# Shaping a nanobody against the immunity protein Imm1

The starting design is a 118-residue nanobody that rests its three binding loops, CDR1, CDR2 and CDR3, on a mostly helical surface of Imm1, an immunity protein from Paraburkholderia.

Target sequence: MHIPDTSLSPVREREQAEAVAQDERQYARAFAQGQQAALTLLHPHEARAIAGISTQYIIDDDWYPVPAYGWGLDLYMAAHGLDDPCDASRDDIESFAEKLLGTAYPDAVAVCGFIGGVADVVDRL

Starting nanobody: QVQLVESGGGLVQAGGSLRLSCVVSGSFSPFYTMGWYRQAPGKQRELVAAINFPGRTNYVDSVKGRFTISKDNAKKTVYLQMNSLKPEDTADYFCNLKTIGRLASDVWGQGTQVTVSS

Modelled complex:
Amino acid sequence: MHIPDTSLSPVREREQAEAVAQDERQYARAFAQGQQAALTLLHPHEARAIAGISTQYIIDDDWYPVPAYGWGLDLYMAAHGLDDPCDASRDDIESFAEKLLGTAYPDAVAVCGFIGGVADVVDRL
Amino acid sequence: QVQLVESGGGLVQAGGSLRLSCVVSGSFSPFYTMGWYRQAPGKQRELVAAINFPGRTNYVDSVKGRFTISKDNAKKTVYLQMNSLKPEDTADYFCNLKTIGRLASDVWGQGTQVTVSS
């Protein structure tokens, strides 16, 4: 089977490269925030729970709550040992995300970076 | 356009092995999770194994110790090595690429059938 050539125009290639670079910078910032949070803001059991969240993204298929609450919901539920999103208040989720990431509505890249940073510290201890 | 091309399915005796491959074409975000899912007749599609961009893996309990997911970044390929196959592993196996960020996507292959006979 022949696979068509799907080369992008030079403008679109640059736009995609810029989008990736922005995501990489956002990931790096959130990674550093996760490292700091694991050392200074999170109880050890919270840090361990957050470090494990990457499994949640994989196992949930398409269940993952659409980010009406932002991706801070996953951080909050892991830290508090919650199984049901209905047990979390919106205000608590937003305050937790603001404390950890400086925003009530972190996107998926920021949450992923944060988890990575927490895990980096947890794995060293 | 991102496309996934699966290969390696087939018929195998219980206790045997197969290696599935999933080749990704096109440009995609570096912040990805790739996974293998399976669906047996009359059952819901389930995750079998996943690997994310840092290389962390996850497996459903029923395949732990028997299946291994791996990736080759240079070839843009994800593999599922399936050892000690059982009749209950019989299913249609689908590759999935999920990416996040500004170029987020969720792309599926067409599937490859694995049949394990007694």

In CDR1, P30 lies against target V20, and F31 against target D23, E24 and Y27. In CDR2, F53 also meets target Y27, while R56 hydrogen-bonds to the backbone of target A51. CDR3 sets I100 on a hydrophobic patch of target A108, V109 and C112, and L103 on target Q16 and A19. Its R102 forms a salt bridge with target D23 and a hydrogen bond with target Q22.

All structures and outcomes here are computed, and none is confirmed by experiment. Each design is made from, and compared with, the best so far, called the incumbent.

1. What does F53->I/K98->R/G101->L do? It is expected to hurt badly. The nanobody can no longer be placed reliably on the target. Losing the ring against target Y27 could matter, as could crowding target D23 and V109 with leucine where glycine only grazes them.

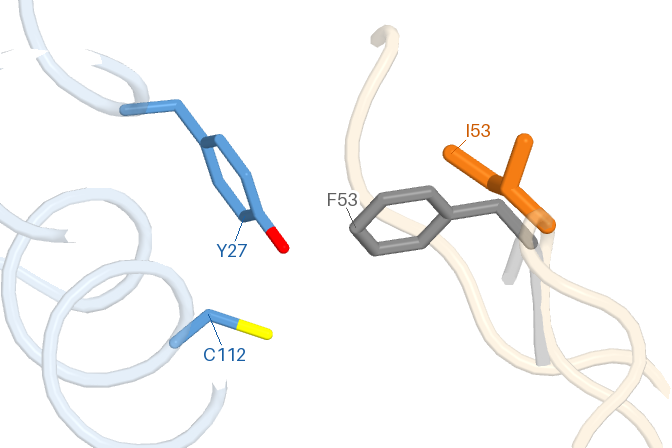
F53->I is overlaid on the incumbent's pose near target Y27 and C112, with the old side chain gray, the new one orange and target residues blue. The close-ups each come from a single predicted structure, whose polar contacts are dashed; the text goes by what most predictions agree on, which may be fewer bonds.

2. How does N52->T/F53->P/I100->T fare? Predicted binding is greatly reduced, and no dependable pose emerges. Proline removes the aromatic ring and constrains CDR2, while threonine at binder position 100 would bring a hydroxyl to the hydrophobic patch. Either could be costly.

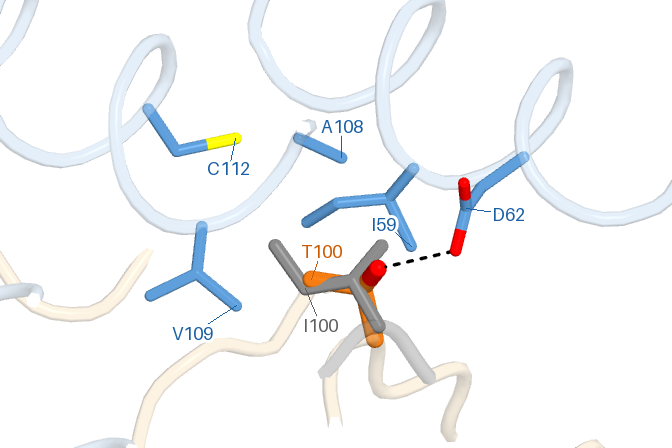
I100->T is shown with target I59, D62, A108, V109 and C112.

3. What follows from F31->Y/R56->N/I100->L? Predicted binding falls sharply. All three original residues touch the target, and their replacements leave the pose uncertain. Two swaps are chemically mild, but asparagine is much shorter than arginine and may not reach the backbone of target A51.

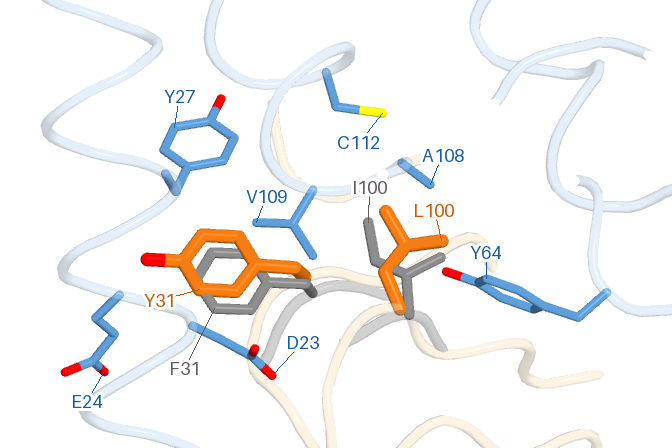
I100->L and F31->Y appear with target residues including D23, Y27, V109 and C112.

4. Does N52->L/F53->I/L103->I help or hurt? It is expected to hurt. Binder N52 has no stable contact to lose, whereas the other changes reshape side chains lying on target Y27, Q16 and A19. Without a trustworthy pose, the cause stays open.

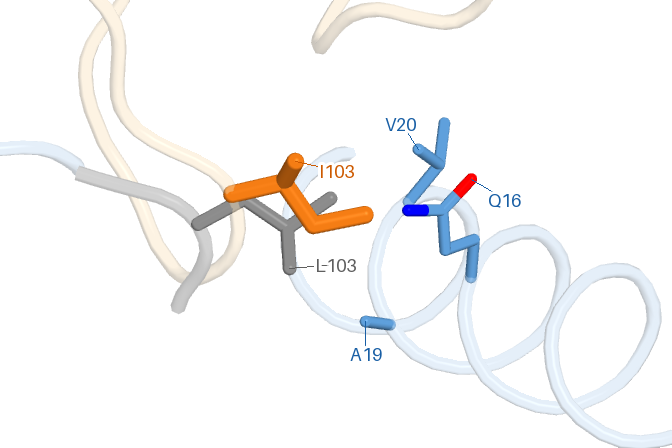
L103->I is drawn beside target Q16, A19 and V20.

5. What about P30->A/T33->S/F53->E? Predicted binding is much reduced, with the placement unresolved. Alanine may loosen CDR1 beside target V20, and glutamate puts a charge where a nonpolar ring meets target Y27.

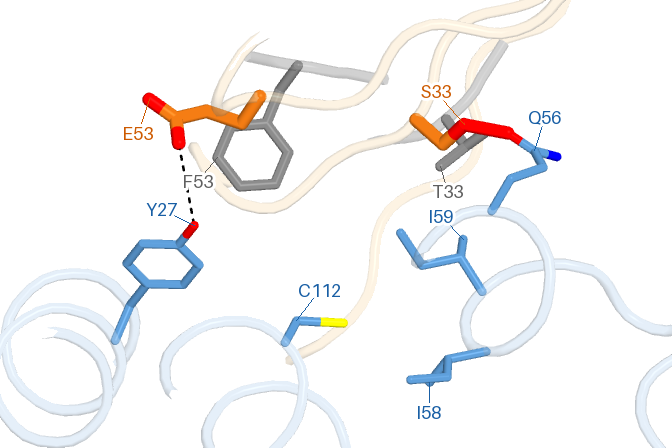
T33->S and F53->E are shown with target Y27, Q56, I58, I59 and C112.

6. Where does N52->Y/R102->H lead? Predicted binding is reduced. Binder Y52 gains contact with target T55 and Q56, F31 reaches target V109, and the F53 backbone bonds to target T55. However, binder I100 leaves target C112, and H102, though still hydrogen-bonded to target D23, lacks the salt bridge and the bond to Q22. Arginine's reach and charge may be worth more than the added contacts.

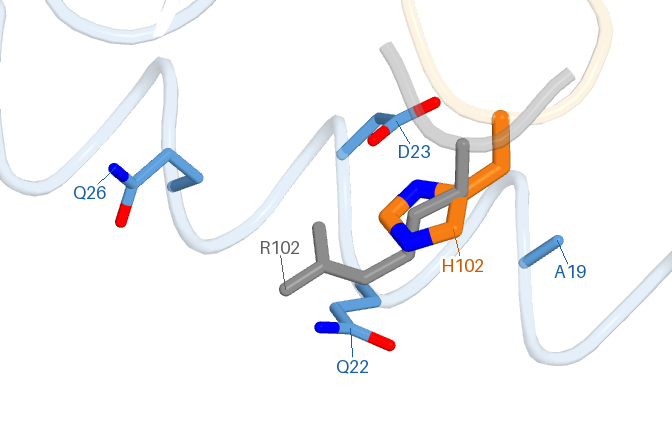
R102->H sits among target A19, Q22, D23 and Q26.

7. What happens with F53->V/I100->F? The pair is expected to hurt severely. No reliable pose shows why, but valine may be too short to reach target Y27, and phenylalanine too bulky for the patch around target V109. Keeping a side chain hydrophobic does not guarantee a fit.

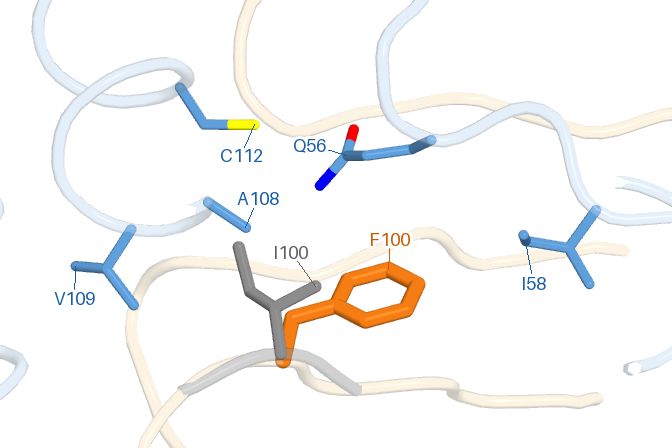
I100->F is shown against target Q56, I58, A108, V109 and C112.

8. How does I100->L/G101->L compare? Predicted binding drops steeply, and the pose becomes uncertain. Leucine branches differently from isoleucine over the hydrophobic patch, and replacing glycine adds bulk near target D23 and V109. Each change has appeared in an earlier losing design, though neither is tested alone.

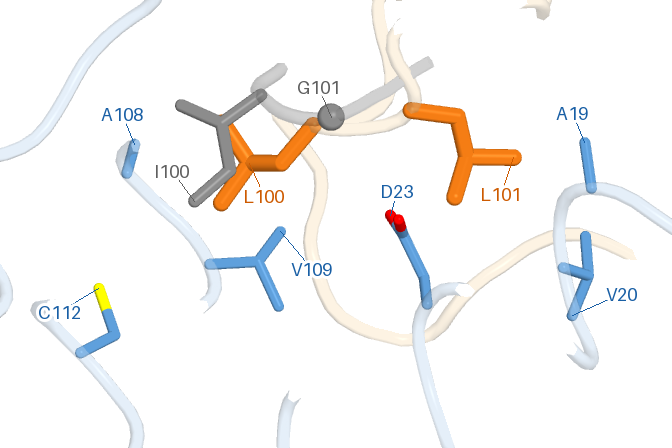
I100->L and G101->L appear with target A19, V20, D23, A108, V109 and C112.

9. What is the effect of A50->I/R56->I/L103->F? It is expected to hurt, and the new contacts cannot be trusted. Isoleucine's side chain cannot replace the hydrogen bond from binder R56 to target A51, and phenylalanine may fit less easily against target Q16 and A19.

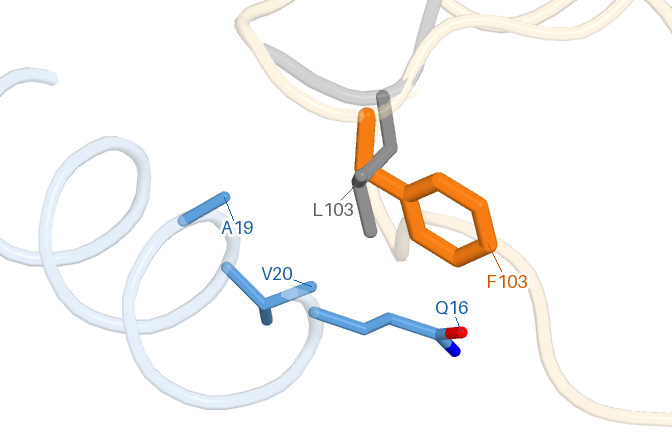
L103->F is drawn with target Q16, A19 and V20.

10. Which way does F53->L/N58->D/R102->H go? Predicted binding is reduced, with no settled placement. Histidine again replaces the arginine paired with target D23, so a lost salt bridge is plausible, but the ring at binder position 53 disappears at the same time.

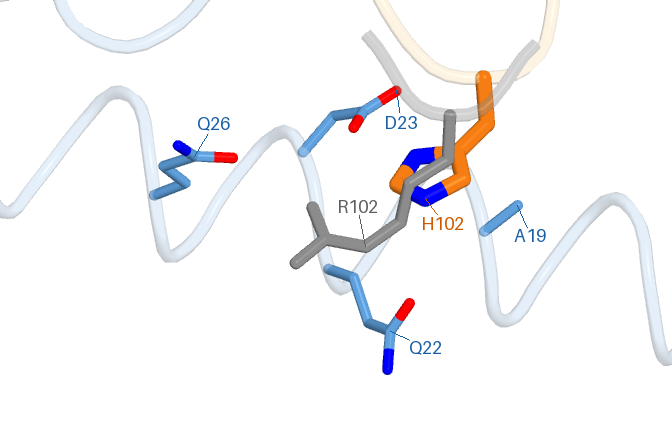
R102->H is pictured near target A19, Q22, D23 and Q26.

11. And T33->S/N58->L/R102->Y? This design is expected to hurt greatly and yields no credible pose. Of the three binder residues, only R102 has stable target contacts. Suspicion therefore falls on tyrosine, which offers target D23 no positive charge.

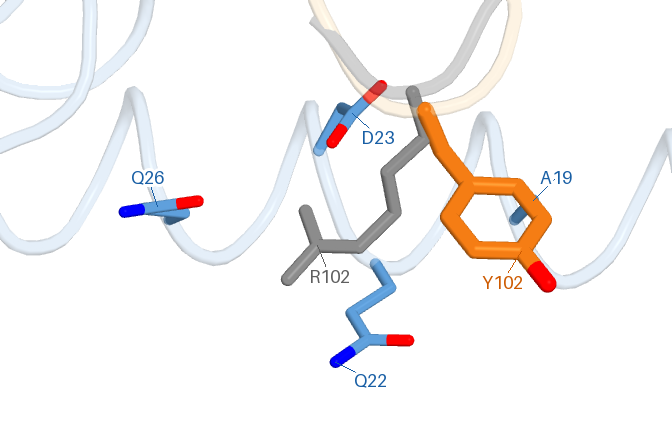
R102->Y is shown beside target A19, Q22, D23 and Q26.

12. What comes of P30->I/Y32->L/P54->I? Predicted binding is improved, and this design becomes the incumbent. The nanobody shifts: where P30 touched target V20, I30 lies against target D23, E24, Y27 and V109, largely taking over from binder F31. Binder S29 gains a hydrogen bond to target D23, and F53 reaches target I115. At positions that had no stable contact, L32 brushes target C112, and I54 brushes target A51, G116 and A119. Removing two prolines may let the loops settle differently, although no single change can take the credit.

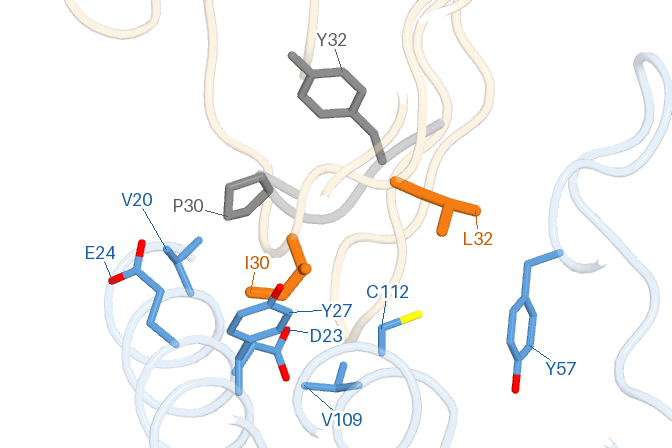
P30->I and Y32->L appear with target V20, D23, E24, Y27, Y57, V109 and C112.

13. How does F28->Y/G55->D turn out? It is expected to help, and both changes are carried forward. Their own contacts do not explain why: binder position 28 only grazes target V20 with either ring, and position 55 has no stable partner before or after. Elsewhere, binder F53 gains contact with target I58, and binder N58 hydrogen-bonds to target Q56, suggesting an indirect adjustment of CDR2.

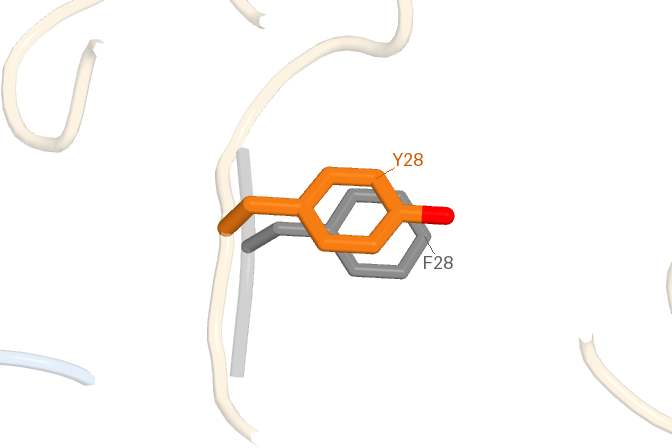
F28->Y is shown with no target residue close enough to be drawn.

14. What does S29->R/F53->L/L103->R bring? Predicted binding is heavily reduced, and the pose is no longer dependable. In the incumbent, S29 bonds to target D23, L103 touches target Q16, and F53 lies on target I58, C112 and I115. Arginine may be too large for serine's place despite the nearby acid, and leaucine's smaller side chain may cover the nonpolar surface less well than the ring.

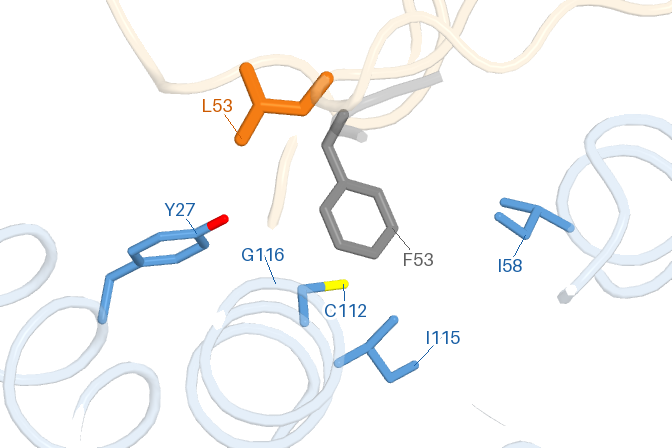
F53->L is overlaid on the incumbent's pose with target Y27, I58, C112, I115 and G116.

15. Does I51->V/F53->W/I54->G help or hurt? It is expected to hurt. Tryptophan keeps target C112 and I115, adds Y27 and S54, and bonds to the C112 backbone, but gives up target I58. Glycine loses the contact with target A119, and valine the faint one with target T55. Binder N52 and N58 also lose their hydrogen bonds to target T55 and Q56. One residue can gain contacts while its loop as a whole seems to fit less well.

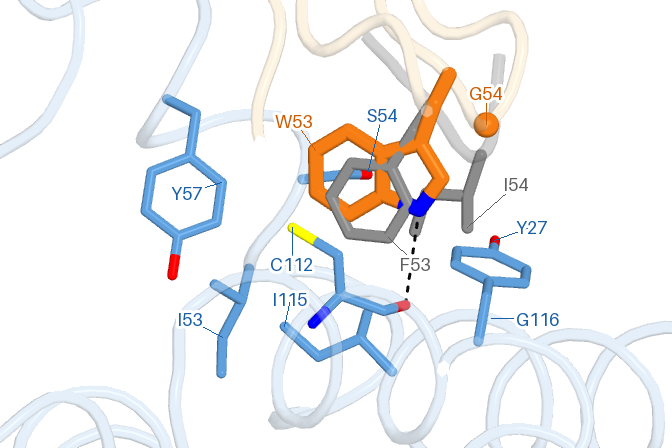
F53->W and I54->G are drawn with target residues including Y27, S54, C112 and I115.

16. What results from T33->I/S105->E? Predicted binding is essentially unchanged, so the incumbent stays. Binder T33 touches only target I58, whereas isoleucine also reaches target T55 and I59. Binder N52 meanwhile stops packing against T55, which may offset the gain. Binder position 105 merely trades a glancing contact with target W63 for one with Y64.

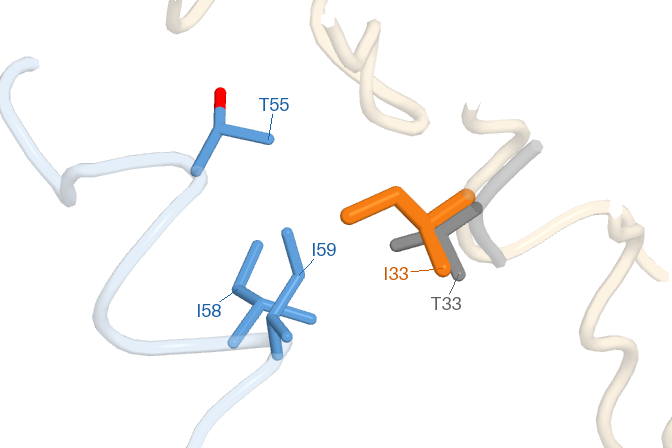
T33->I is shown next to target T55, I58 and I59.

17. How does N52->R/R56->H fare? Predicted binding is greatly reduced. Binder R52 keeps a hydrogen bond to target T55 but loses asparagine's close fit against T55 and I58. The incumbent's R56 bonds to target A51 and T55 and forms a salt bridge with target D123, while histidine only skims A51. Binder F53 also leaves target I58, and binder N58 loses its bond to target Q56. These CDR2 contacts appear to depend on one another.

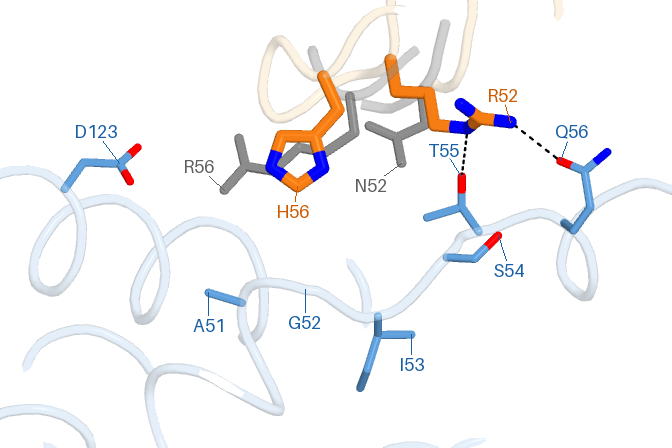
N52->R and R56->H appear with target residues including A51, T55, Q56 and D123.

18. What happens with L32->Y/T99->S? The pair is expected to hurt badly and leaves the placement unresolved. Binder T99 has no stable target contact, but L32 now nestles against target I58 and W63. Restoring the original tyrosine may crowd that surface in the shifted pose, though an effect of serine on CDR3 cannot be excluded.

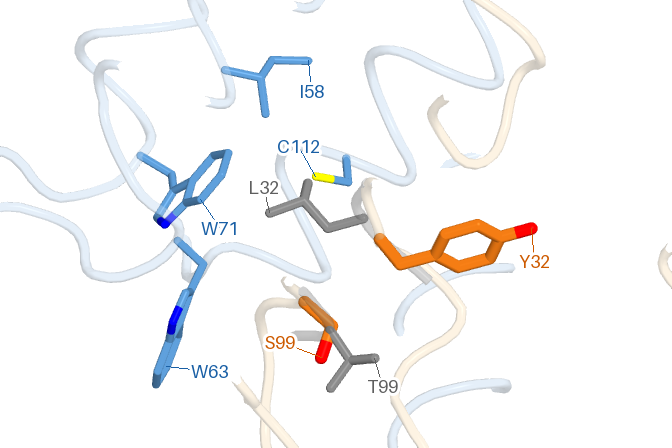
L32->Y and T99->S are overlaid on the incumbent's pose with target I58, W63, W71 and C112.

The best overall is design 13, which carries F28->Y/P30->I/Y32->L/P54->I/G55->D. Its predicted binding is far better than that of the start, and its modelled interface is moderately confident.

Final nanobody: QVQLVESGGGLVQAGGSLRLSCVVSGSYSIFLTMGWYRQAPGKQRELVAAINFIDRTNYVDSVKGRFTISKDNAKKTVYLQMNSLKPEDTADYFCNLKTIGRLASDVWGQGTQVTVSS

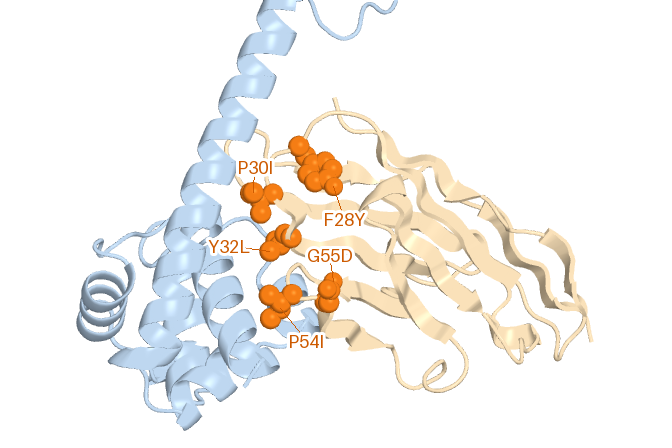
The final complex shows the target in pale blue and the binder in pale orange, with side chains that differ from the start as orange spheres.

What does Imm1 want from a binder? The predictions favor nonpolar side chains of fitting size across all three loops. Binder I30 lies beside target Y27 and V109, L32 on target I58 and W63, F53 on target I58, C112 and I115, I54 on target A119, and I100 on target A108, V109 and C112. Framework L47 extends this surface to target I59, and binder A104 and D106 rest on target W63.

Around that packing, they favor two arginines, R102 paired with target D23 and R56 with target D123. Compact polar residues supply further hydrogen bonds: binder S29 to target D23, N52 to target T55, and N58 to target Q56.

The predictions disfavor designs that replace binder F53, I100, L103 or either arginine, add bulk at N52 or G101, or return position 32 to tyrosine. Because every change comes with others, these are inferences from patterns. Together they suggest that an added contact is worth little if the neighboring hydrogen bonds and salt bridges are lost along the way.